# Nanobody variants against a Phascolarctobacterium endonuclease domain

The target is an endonuclease domain-containing protein from Phascolarctobacterium, and the sequence used here may be just one domain of it. The binding site is mostly helical, with a short stretch of strand alongside, and mixes hydrophobic, polar and charged side chains.

Target sequence: MSTKILYNGQNKENARYLRKNMTRQERKIWYDFLRNHKYKWYRQRRIGNYIVDFYCDKLHLVIEIDGGQHYEERQKAYDEERTKMLNNNGIEVIRIANNEVDRNLLGVCQYLELRIENMQ

Starting nanobody: EVQLVESGGGLVQPGGSLTLSCAASGFTSGINAWAWYRQAPGKKRELVAGVFSSGDTEYMDSVKGRFTISRDNAKNSVYLQMNSLRAEDTAVYYCAAVSTSRTSGGYWGQGTLVTVSS

In silico complex, binder last:
């Protein structure tokens, strides 16, 4: 699991790097669900000073695949600040634990569909 | 047939508590996730809380620290413990479930009314 931290002057290159090095869980969600979804999704998208896992512009929605309930306090603080910035820009964030993706990918995808269908 | 039935709604004073329950019947496979939604008059239906099969949860910001979602797989049930209730929590509350069988929009109950008023 990693906190996606933007570096000065390197955000575009960092986004390209992260797209090439998605975690296993991010790859599962992308290839099994988001790539062919009826809405357009972007991987490792830059929004302000942060790079988010998945973003849908039409829904103003970010999906983050995170390390679950054993976060370090420093990591948790970064995630909270990131979510606050996104919310202040009208962007909703859904966070899914890595462990849940590994345990039940189908259930995660079904839950995301439920959430997405009820944002309209 | 699949059915979800909510119960536990009612009239409560501000600062009070209620426990909502939702029981599922007619499922032949497990439930992957549950959610509670609510809809106040004239407003969009909004997520209140969700819980995965692992027990991992999510909550809308305004209810964090006040509401707790939990599930009982043996009873095919989900609960919403609502504490420190406020007038703005007044709404019809709906439970929703997604099962191993993919269904667009999930399965929904008929709703239970919660009114928070003096």
């Amino acid at each position: 699991m990693s906190t996606k931290i933007l570096y000065n002057g390197q955000n575009k290159e960092n986004a390209r790097y992260l797209r090439k090095n998605m975690t296993r869980q991010e790859r599962k969600i992308w290839y099994d669900f988001l790539r062919n979804h009826k809405y357009k999704w972007y991987r490792q998208r830059r929004i302000g000073n942060y790079i988010v896992d998945f973003y849908c512009d039409k829904l103003h929605l970010v999906i983050e695949i995170d390390g679950g309930q054993h976060y370090e306090e420093r990591q948790k603080a970064y995630d909270e600040e990131r979510t606050k910035m996104l919310n202040n820009n009208g962007i909703e964030v859904i966070r899914i634990a890595n462990n849940e993706v590994d345990r039940n990918l189908l259930g995660v995808c079904q839950y995301l569909e439920l959430r997405i269908e009820n944002m309209q | 047939e699949v059915q979800l039935v909510e119960s536990g709604g009612g009239l409560v004073q501000p600062g009070g508590s209620l426990t909502l329950s939702c029981a599922a019947s007619g499922f032949t496979s497990g439930i992957n996730a549950w959610a509670w939604y609510r809809q106040a008059p004239g407003k969009k239906r909004e997520l209140v809380a969700g819980v995965f099969s692992s027990g991992d949860t999510e909550y809308m910001d305004s209810v964090k620290g006040r509401f707790t979602i939990s599930r009982d797989n043996a009873k095919n049930s989900v609960y919403l413990q609502m504490n420190s209730l406020r007038a703005e929590d007044t709404a019809v509350y709906y439970c929703a479930a997604v099962s191993t069988s993919r269904t667009s929009g999930g399965y929904w109950g008929q709703g239970t009314l919660v009114t928070v008023s003096s």

Every structure and outcome here comes from computing a model of the complex and rating its interface, not from measurement. Residues are numbered sequentially along each chain, not by an antibody scheme. Each variant is made from and compared with the reference, the best design so far, which at first is the starting nanobody.

## CDR3 and CDR1

What does T100I, in the binder's CDR3 loop, do?

Result: It is predicted to bind far worse. Binder Thr100 only grazes target Leu106 and Gln110, and with isoleucine the complex cannot be modelled reliably. Extra hydrophobic bulk on a branched side chain may not suit this part of the loop.

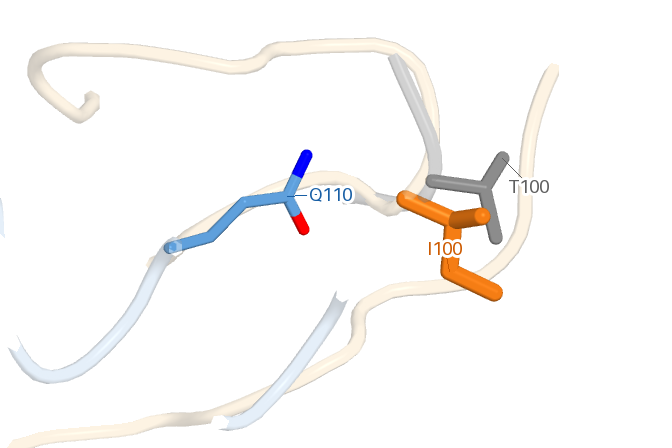
T100I beside target Gln110, with the old side chain in gray, the new one in orange and the target in blue. Each close-up shows one of several predicted models, with close polar atoms joined by dashes; the description keeps to bonds found in a majority of the models.

How does R102L, further along CDR3, fare?

Result: The predicted loss is large. Binder Arg102 has only marginal contact with target Leu106 and Gln110, yet leucine leaves the nanobody without a convincing placement. Those slight contacts do not explain the loss.

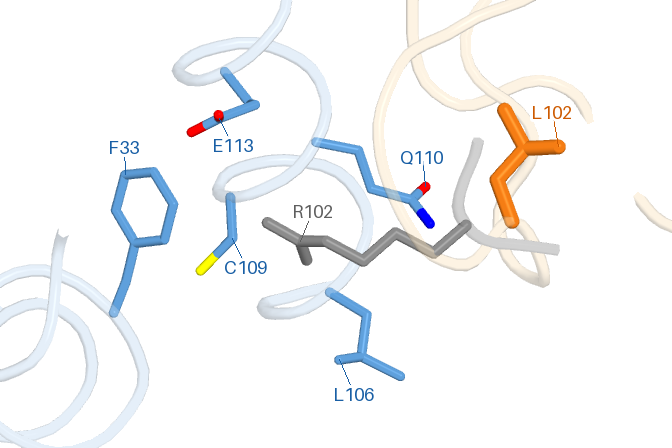
R102L with target Phe33, Leu106, Cys109, Gln110 and Glu113.

What follows from A35K in CDR1?

Result: It scores far below the reference. Binder Ala35 lies just within reach of target Tyr111 and Leu114, and the lysine variant has no dependable binding mode. A long, charged side chain is probably hard to accommodate beside these largely nonpolar residues.

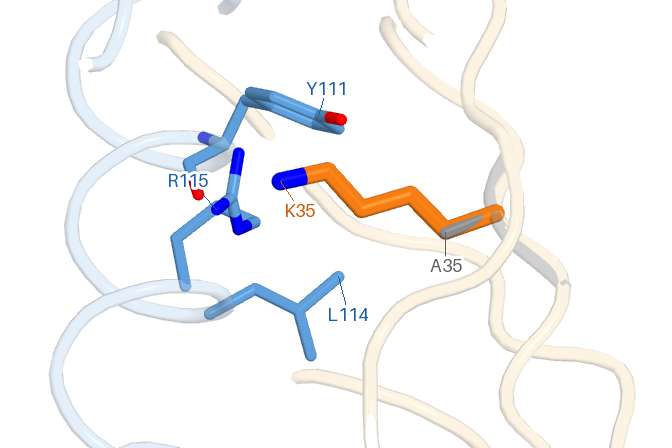
A35K laid onto the reference's pose, with target Tyr111, Leu114 and Arg115.

## CDR2 near target Tyr111

How does F52L compare with the reference?

Result: It is predicted to bind worse. Binder Phe52 rests against target Ile96, Glu100, Val108 and Tyr111. Leucine keeps Glu100 and Tyr111 but loses the two aliphatic partners, and binder Ser54 no longer packs against target Arg103. The broad aromatic ring seems to span a patch that leucine only partly covers.

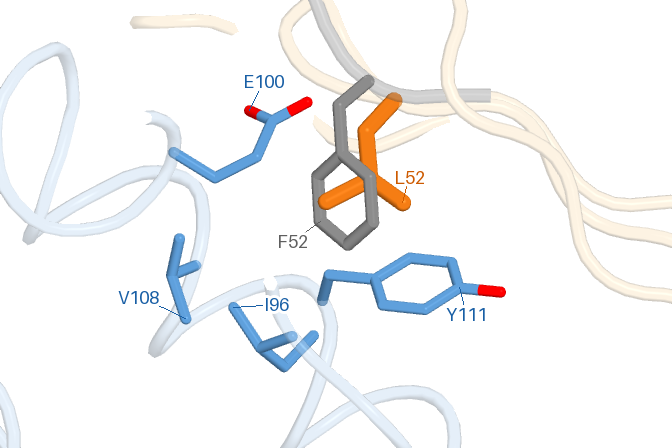
F52L with target Ile96, Glu100, Val108 and Tyr111.

What is the effect of G50F?

Result: The predicted effect is strongly negative. Binder Gly50 brushes target Tyr111, and adding a ring yields no trustworthy complex. Light contact at a glycine need not mean there is room for a large side chain.

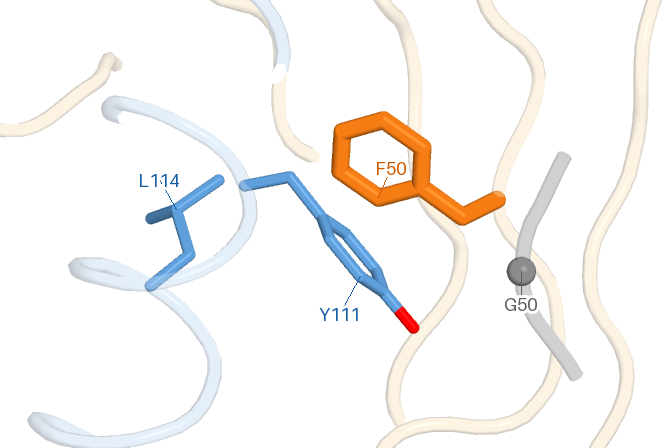
G50F with target Tyr111 and Leu114.

## The loops facing target Gln110 and Glu100

What happens with T100S in CDR3?

Result: It is predicted to bind better and becomes the reference. Like threonine, binder Ser100 only skims target Leu106 and Gln110, but binder Arg102 gains a backbone hydrogen bond to Gln110. Removing a methyl group may let the loop settle closer, which fits the loss seen with the bulkier isoleucine.

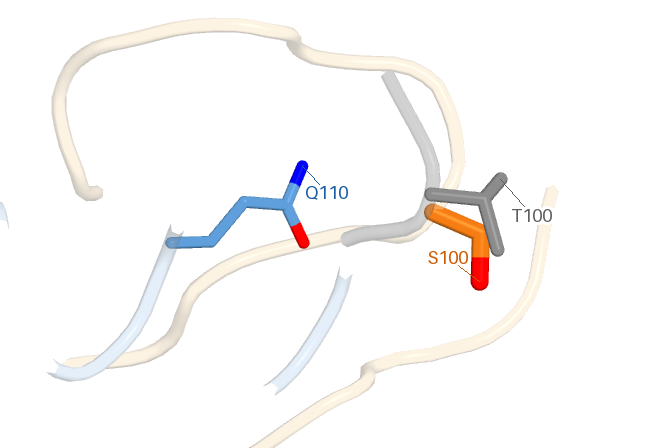
T100S beside target Gln110.

Where does S54A, in CDR2, rank?

Result: It scores above the reference and is carried forward with T100S. Binder Ser54 hydrogen-bonds to target Glu100 and leans on target Arg103. Alanine packs against both and bonds to Glu100 through its backbone. Binder Gly55 and Asp56 also gain backbone hydrogen bonds to that glutamate, while binder Ser53 comes to rest on target Asn104. Losing the hydroxyl plausibly lets the turn cradle the carboxylate with its main chain.

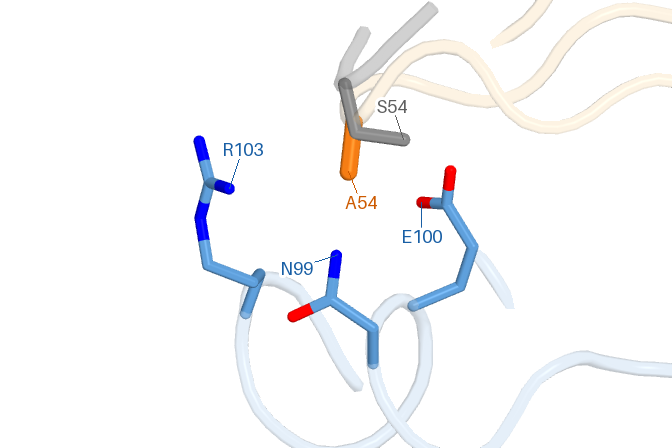
S54A with target Asn99, Glu100 and Arg103.

What does G55E do in the same turn?

Result: It brings a large predicted loss. Binder Gly55 makes a backbone hydrogen bond to target Glu100, and with glutamate no credible bound arrangement emerges. Charge repulsion could contribute, or the turn may need a backbone shape that glycine adopts most easily.

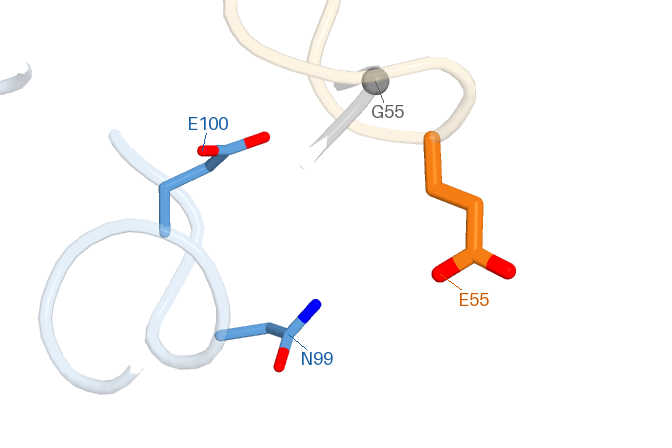
G55E laid onto the reference's pose, with target Asn99 and Glu100.

## Across the target's helical face

How does A33I, in CDR1, perform?

Result: It is predicted to bind much worse. Binder Ala33 sits against target Tyr111, whereas the isoleucine variant cannot be placed with confidence. A methyl group may be all that fits beside this ring.

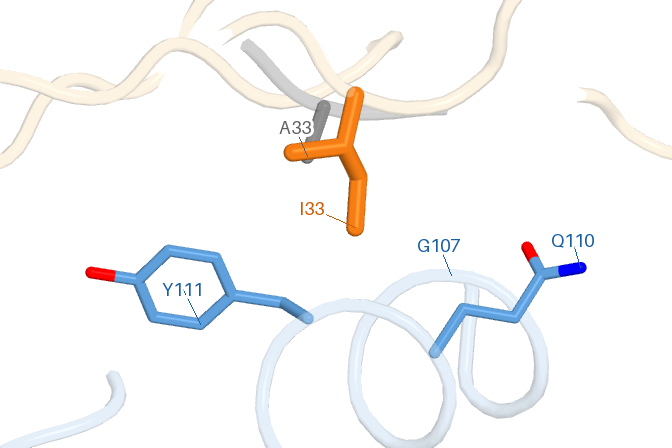
A33I with target Gly107, Gln110 and Tyr111.

What about G106I, late in CDR3?

Result: This variant scores far below the reference. Binder Gly106 makes glancing contact with target Leu114, and isoleucine leaves the binding mode unresolved. Although it offers leucine a hydrophobic partner, it may crowd the interface or distort the loop.

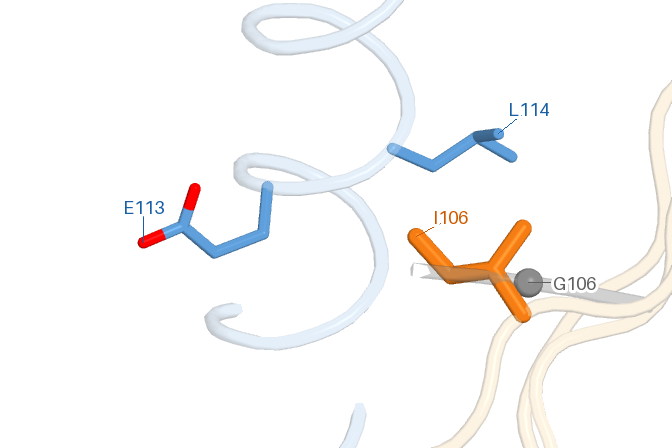
G106I with target Glu113 and Leu114.

How does G50I, in CDR2, turn out?

Result: The predicted loss is large. The faint contact between binder Gly50 and target Tyr111 gives way to an unreliable model. Aromatic and aliphatic replacements fare alike, suggesting that size is the obstacle.

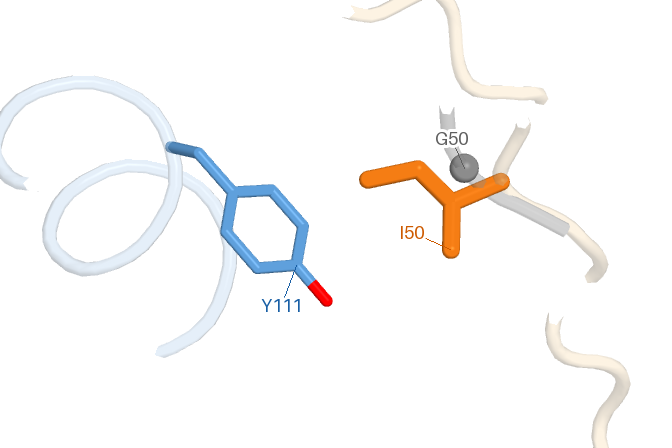
G50I beside target Tyr111.

What comes of G55L in the CDR2 turn?

Result: It is predicted to bind far worse. Where binder Gly55 has a backbone hydrogen bond to target Glu100, leucine gives no well-defined complex. Since leucine is neutral, repulsion cannot account for both mutations here, and a need for glycine's small size or flexibility is the likelier reason.

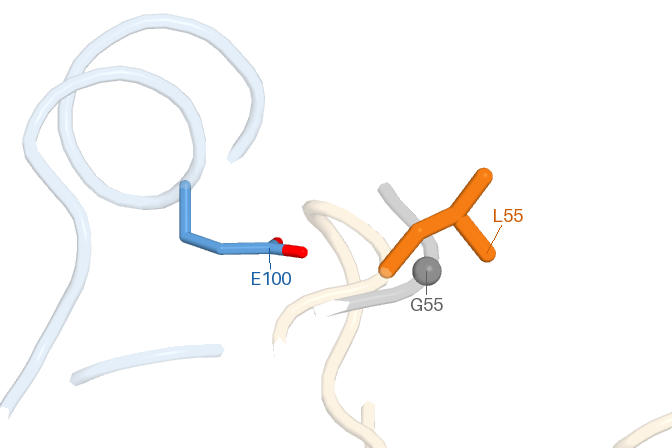
G55L laid onto the reference's pose, beside target Glu100.

Where does A33F, in CDR1, stand?

Result: Its predicted effect is strongly negative. Phenylalanine could in principle stack with target Tyr111, the packing partner of binder Ala33, but no convincing complex appears. Together with A33I, this points to a tight space.

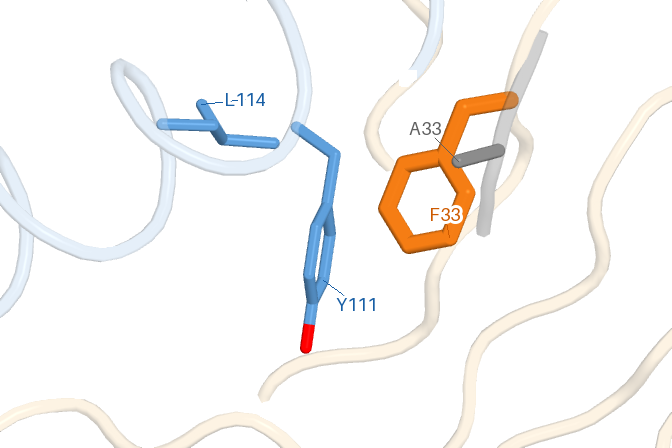
A33F with target Tyr111 and Leu114.

What does V98I change in CDR3?

Result: It scores far below the reference. Binder Val98 nestles against target Gln110 and Leu114, and with isoleucine the nanobody's position becomes uncertain. The fit may be close enough that even one added carbon disrupts it.

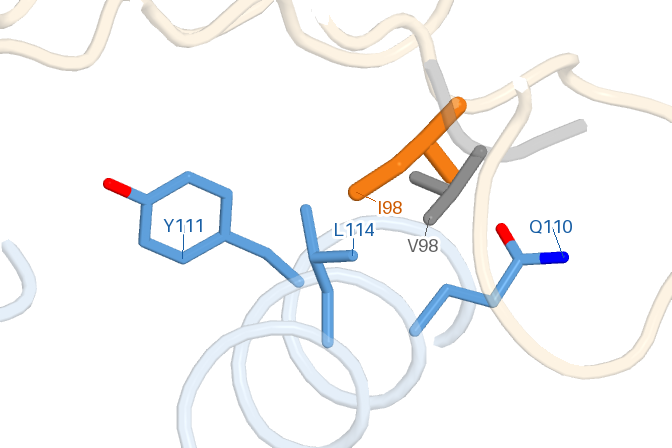
V98I with target Gln110, Tyr111 and Leu114.

How does E58G, in CDR2, fare?

Result: A large predicted loss follows. Binder Glu58 lies against target Tyr111, hydrogen-bonds to it and forms a salt bridge with target Arg115. Glycine has no side chain to do this work, and the variant lacks a dependable pose. The glutamate probably helps fix the binder's orientation.

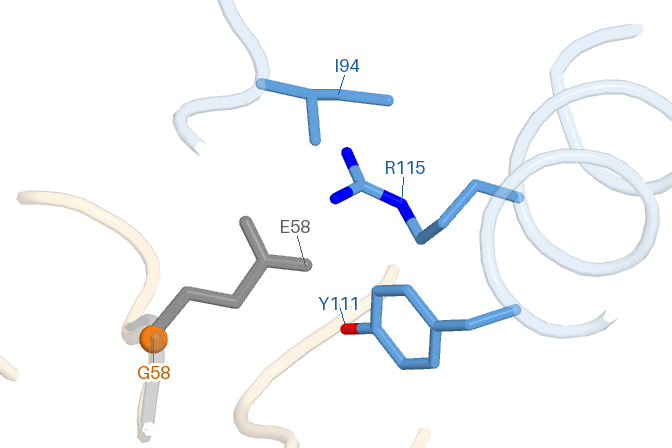
E58G laid onto the reference's pose, with target Ile94, Tyr111 and Arg115.

## Along CDR3 and around the CDR2 turn

What is the effect of S100G?

Result: It gives a predicted gain and joins S54A in the new reference. Binder Ser100 has only slight contact with target Leu106 and Gln110, whereas glycine makes a backbone hydrogen bond to Gln110. Binder Ala96 also regains the packing against target Leu114 that it has in the starting design. The order at this position runs from isoleucine up through threonine and serine to glycine, suggesting that less side chain lets the backbone approach more easily.

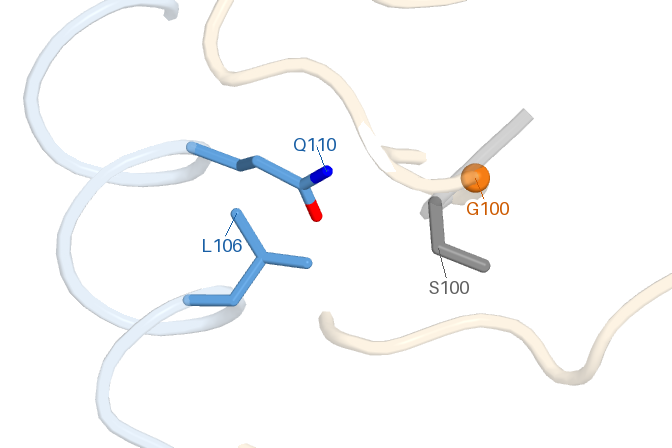
S100G with target Leu106 and Gln110.

What happens with A96L, at the base of CDR3?

Result: It is predicted to bind much worse. Binder Ala96 already meets target Leu114, and the leucine variant cannot be positioned reliably. The longer side chain probably overfills the space between the proteins.

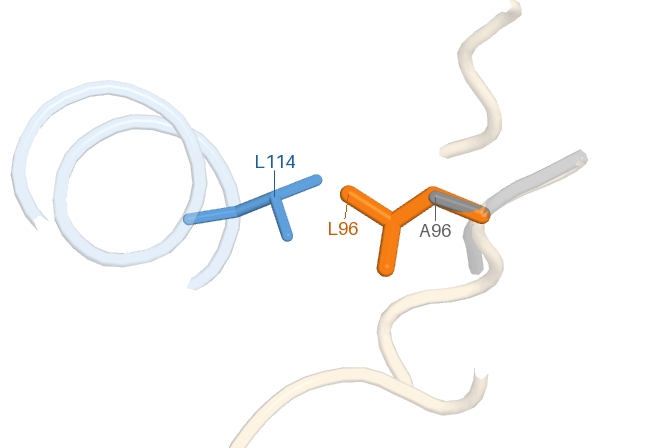
A96L laid onto the reference's pose, beside target Leu114.

How does S101I, in the middle of CDR3, compare?

Result: It scores about level with the reference and is not kept. Serine and isoleucine alike only graze target Leu106 and Gln110. This binder position appears to have room for bulk but gains no useful packing from it.

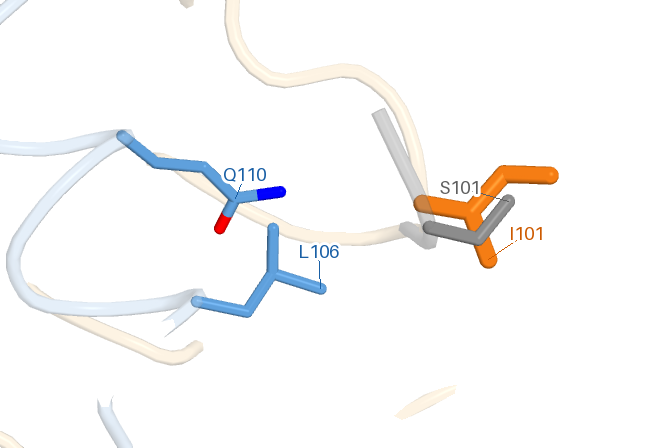
S101I with target Leu106 and Gln110.

What does D56L do in CDR2?

Result: Predicted binding is essentially unchanged, so the reference stands. Binder Asp56 packs against target Glu100 and bonds to it through the backbone, but also brings two negative charges close together. Leucine keeps both contacts, removes the like-charge pairing and adds packing against target Ile96. The contacts do not explain why this brings no gain.

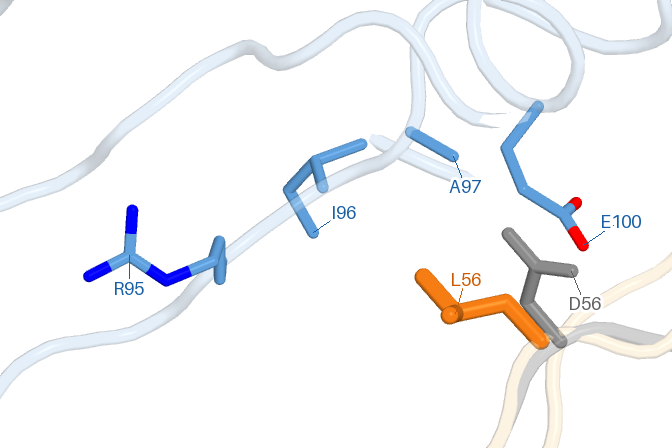
D56L with target Arg95, Ile96, Ala97 and Glu100.

## The whole interface

The best design overall is S54A/T100G, with the second mutation reached by way of serine. It is predicted to bind far better than the starting nanobody.

Final sequence: EVQLVESGGGLVQPGGSLTLSCAASGFTSGINAWAWYRQAPGKKRELVAGVFSAGDTEYMDSVKGRFTISRDNAKNSVYLQMNSLRAEDTAVYYCAAVSGSRTSGGYWGQGTLVTVSS

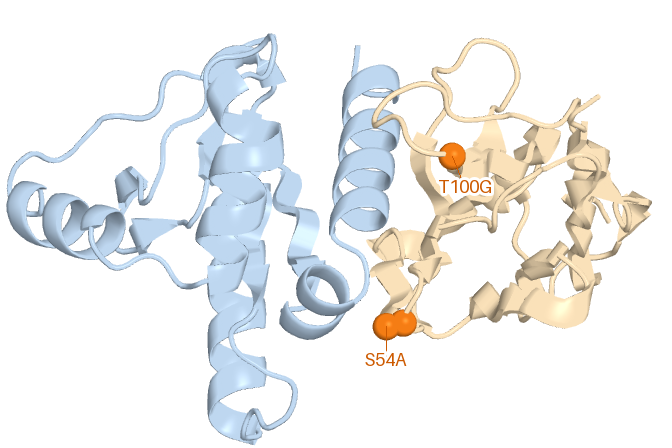
The final complex, with the target in pale blue, the binder in pale orange and the changes S54A/T100G marked by orange spheres.

The predictions favor a binder that presents loop backbone to two polar target residues. Binder positions 53 to 56 make backbone hydrogen bonds to target Glu100, doing best with alanine at 54 and glycine at 55. Binder Ser99, Gly100 and Arg102 do the same for target Gln110, with glycine the best residue tried at 100.

Among larger binder side chains, the models favor aromatic Phe52 against target Ile96, Glu100 and Tyr111, acidic Glu58 at target Tyr111 and Arg115, and arginine over leucine at 102. Other modelled contacts are untested by mutation: binder Asn32 hydrogen-bonds to target Asn104 and Gln110, binder Thr103 meets target Phe33 and Cys109, and the nanobody's framework residues Tyr37, Leu47 and Trp108 together cover target Leu114, Arg115 and Asn118.

Opposite target Tyr111 and Leu114, the predictions favor keeping the binder's surface compact, with Ala33, Ala35, Gly50, Ala96, Val98 and Gly106. They argue against enlarging these residues, putting bulk at binder positions 55 or 100, or stripping the side chain from binder Glu58. Hydrophobic replacements at binder positions 56 and 101 are tolerated but bring no predicted benefit.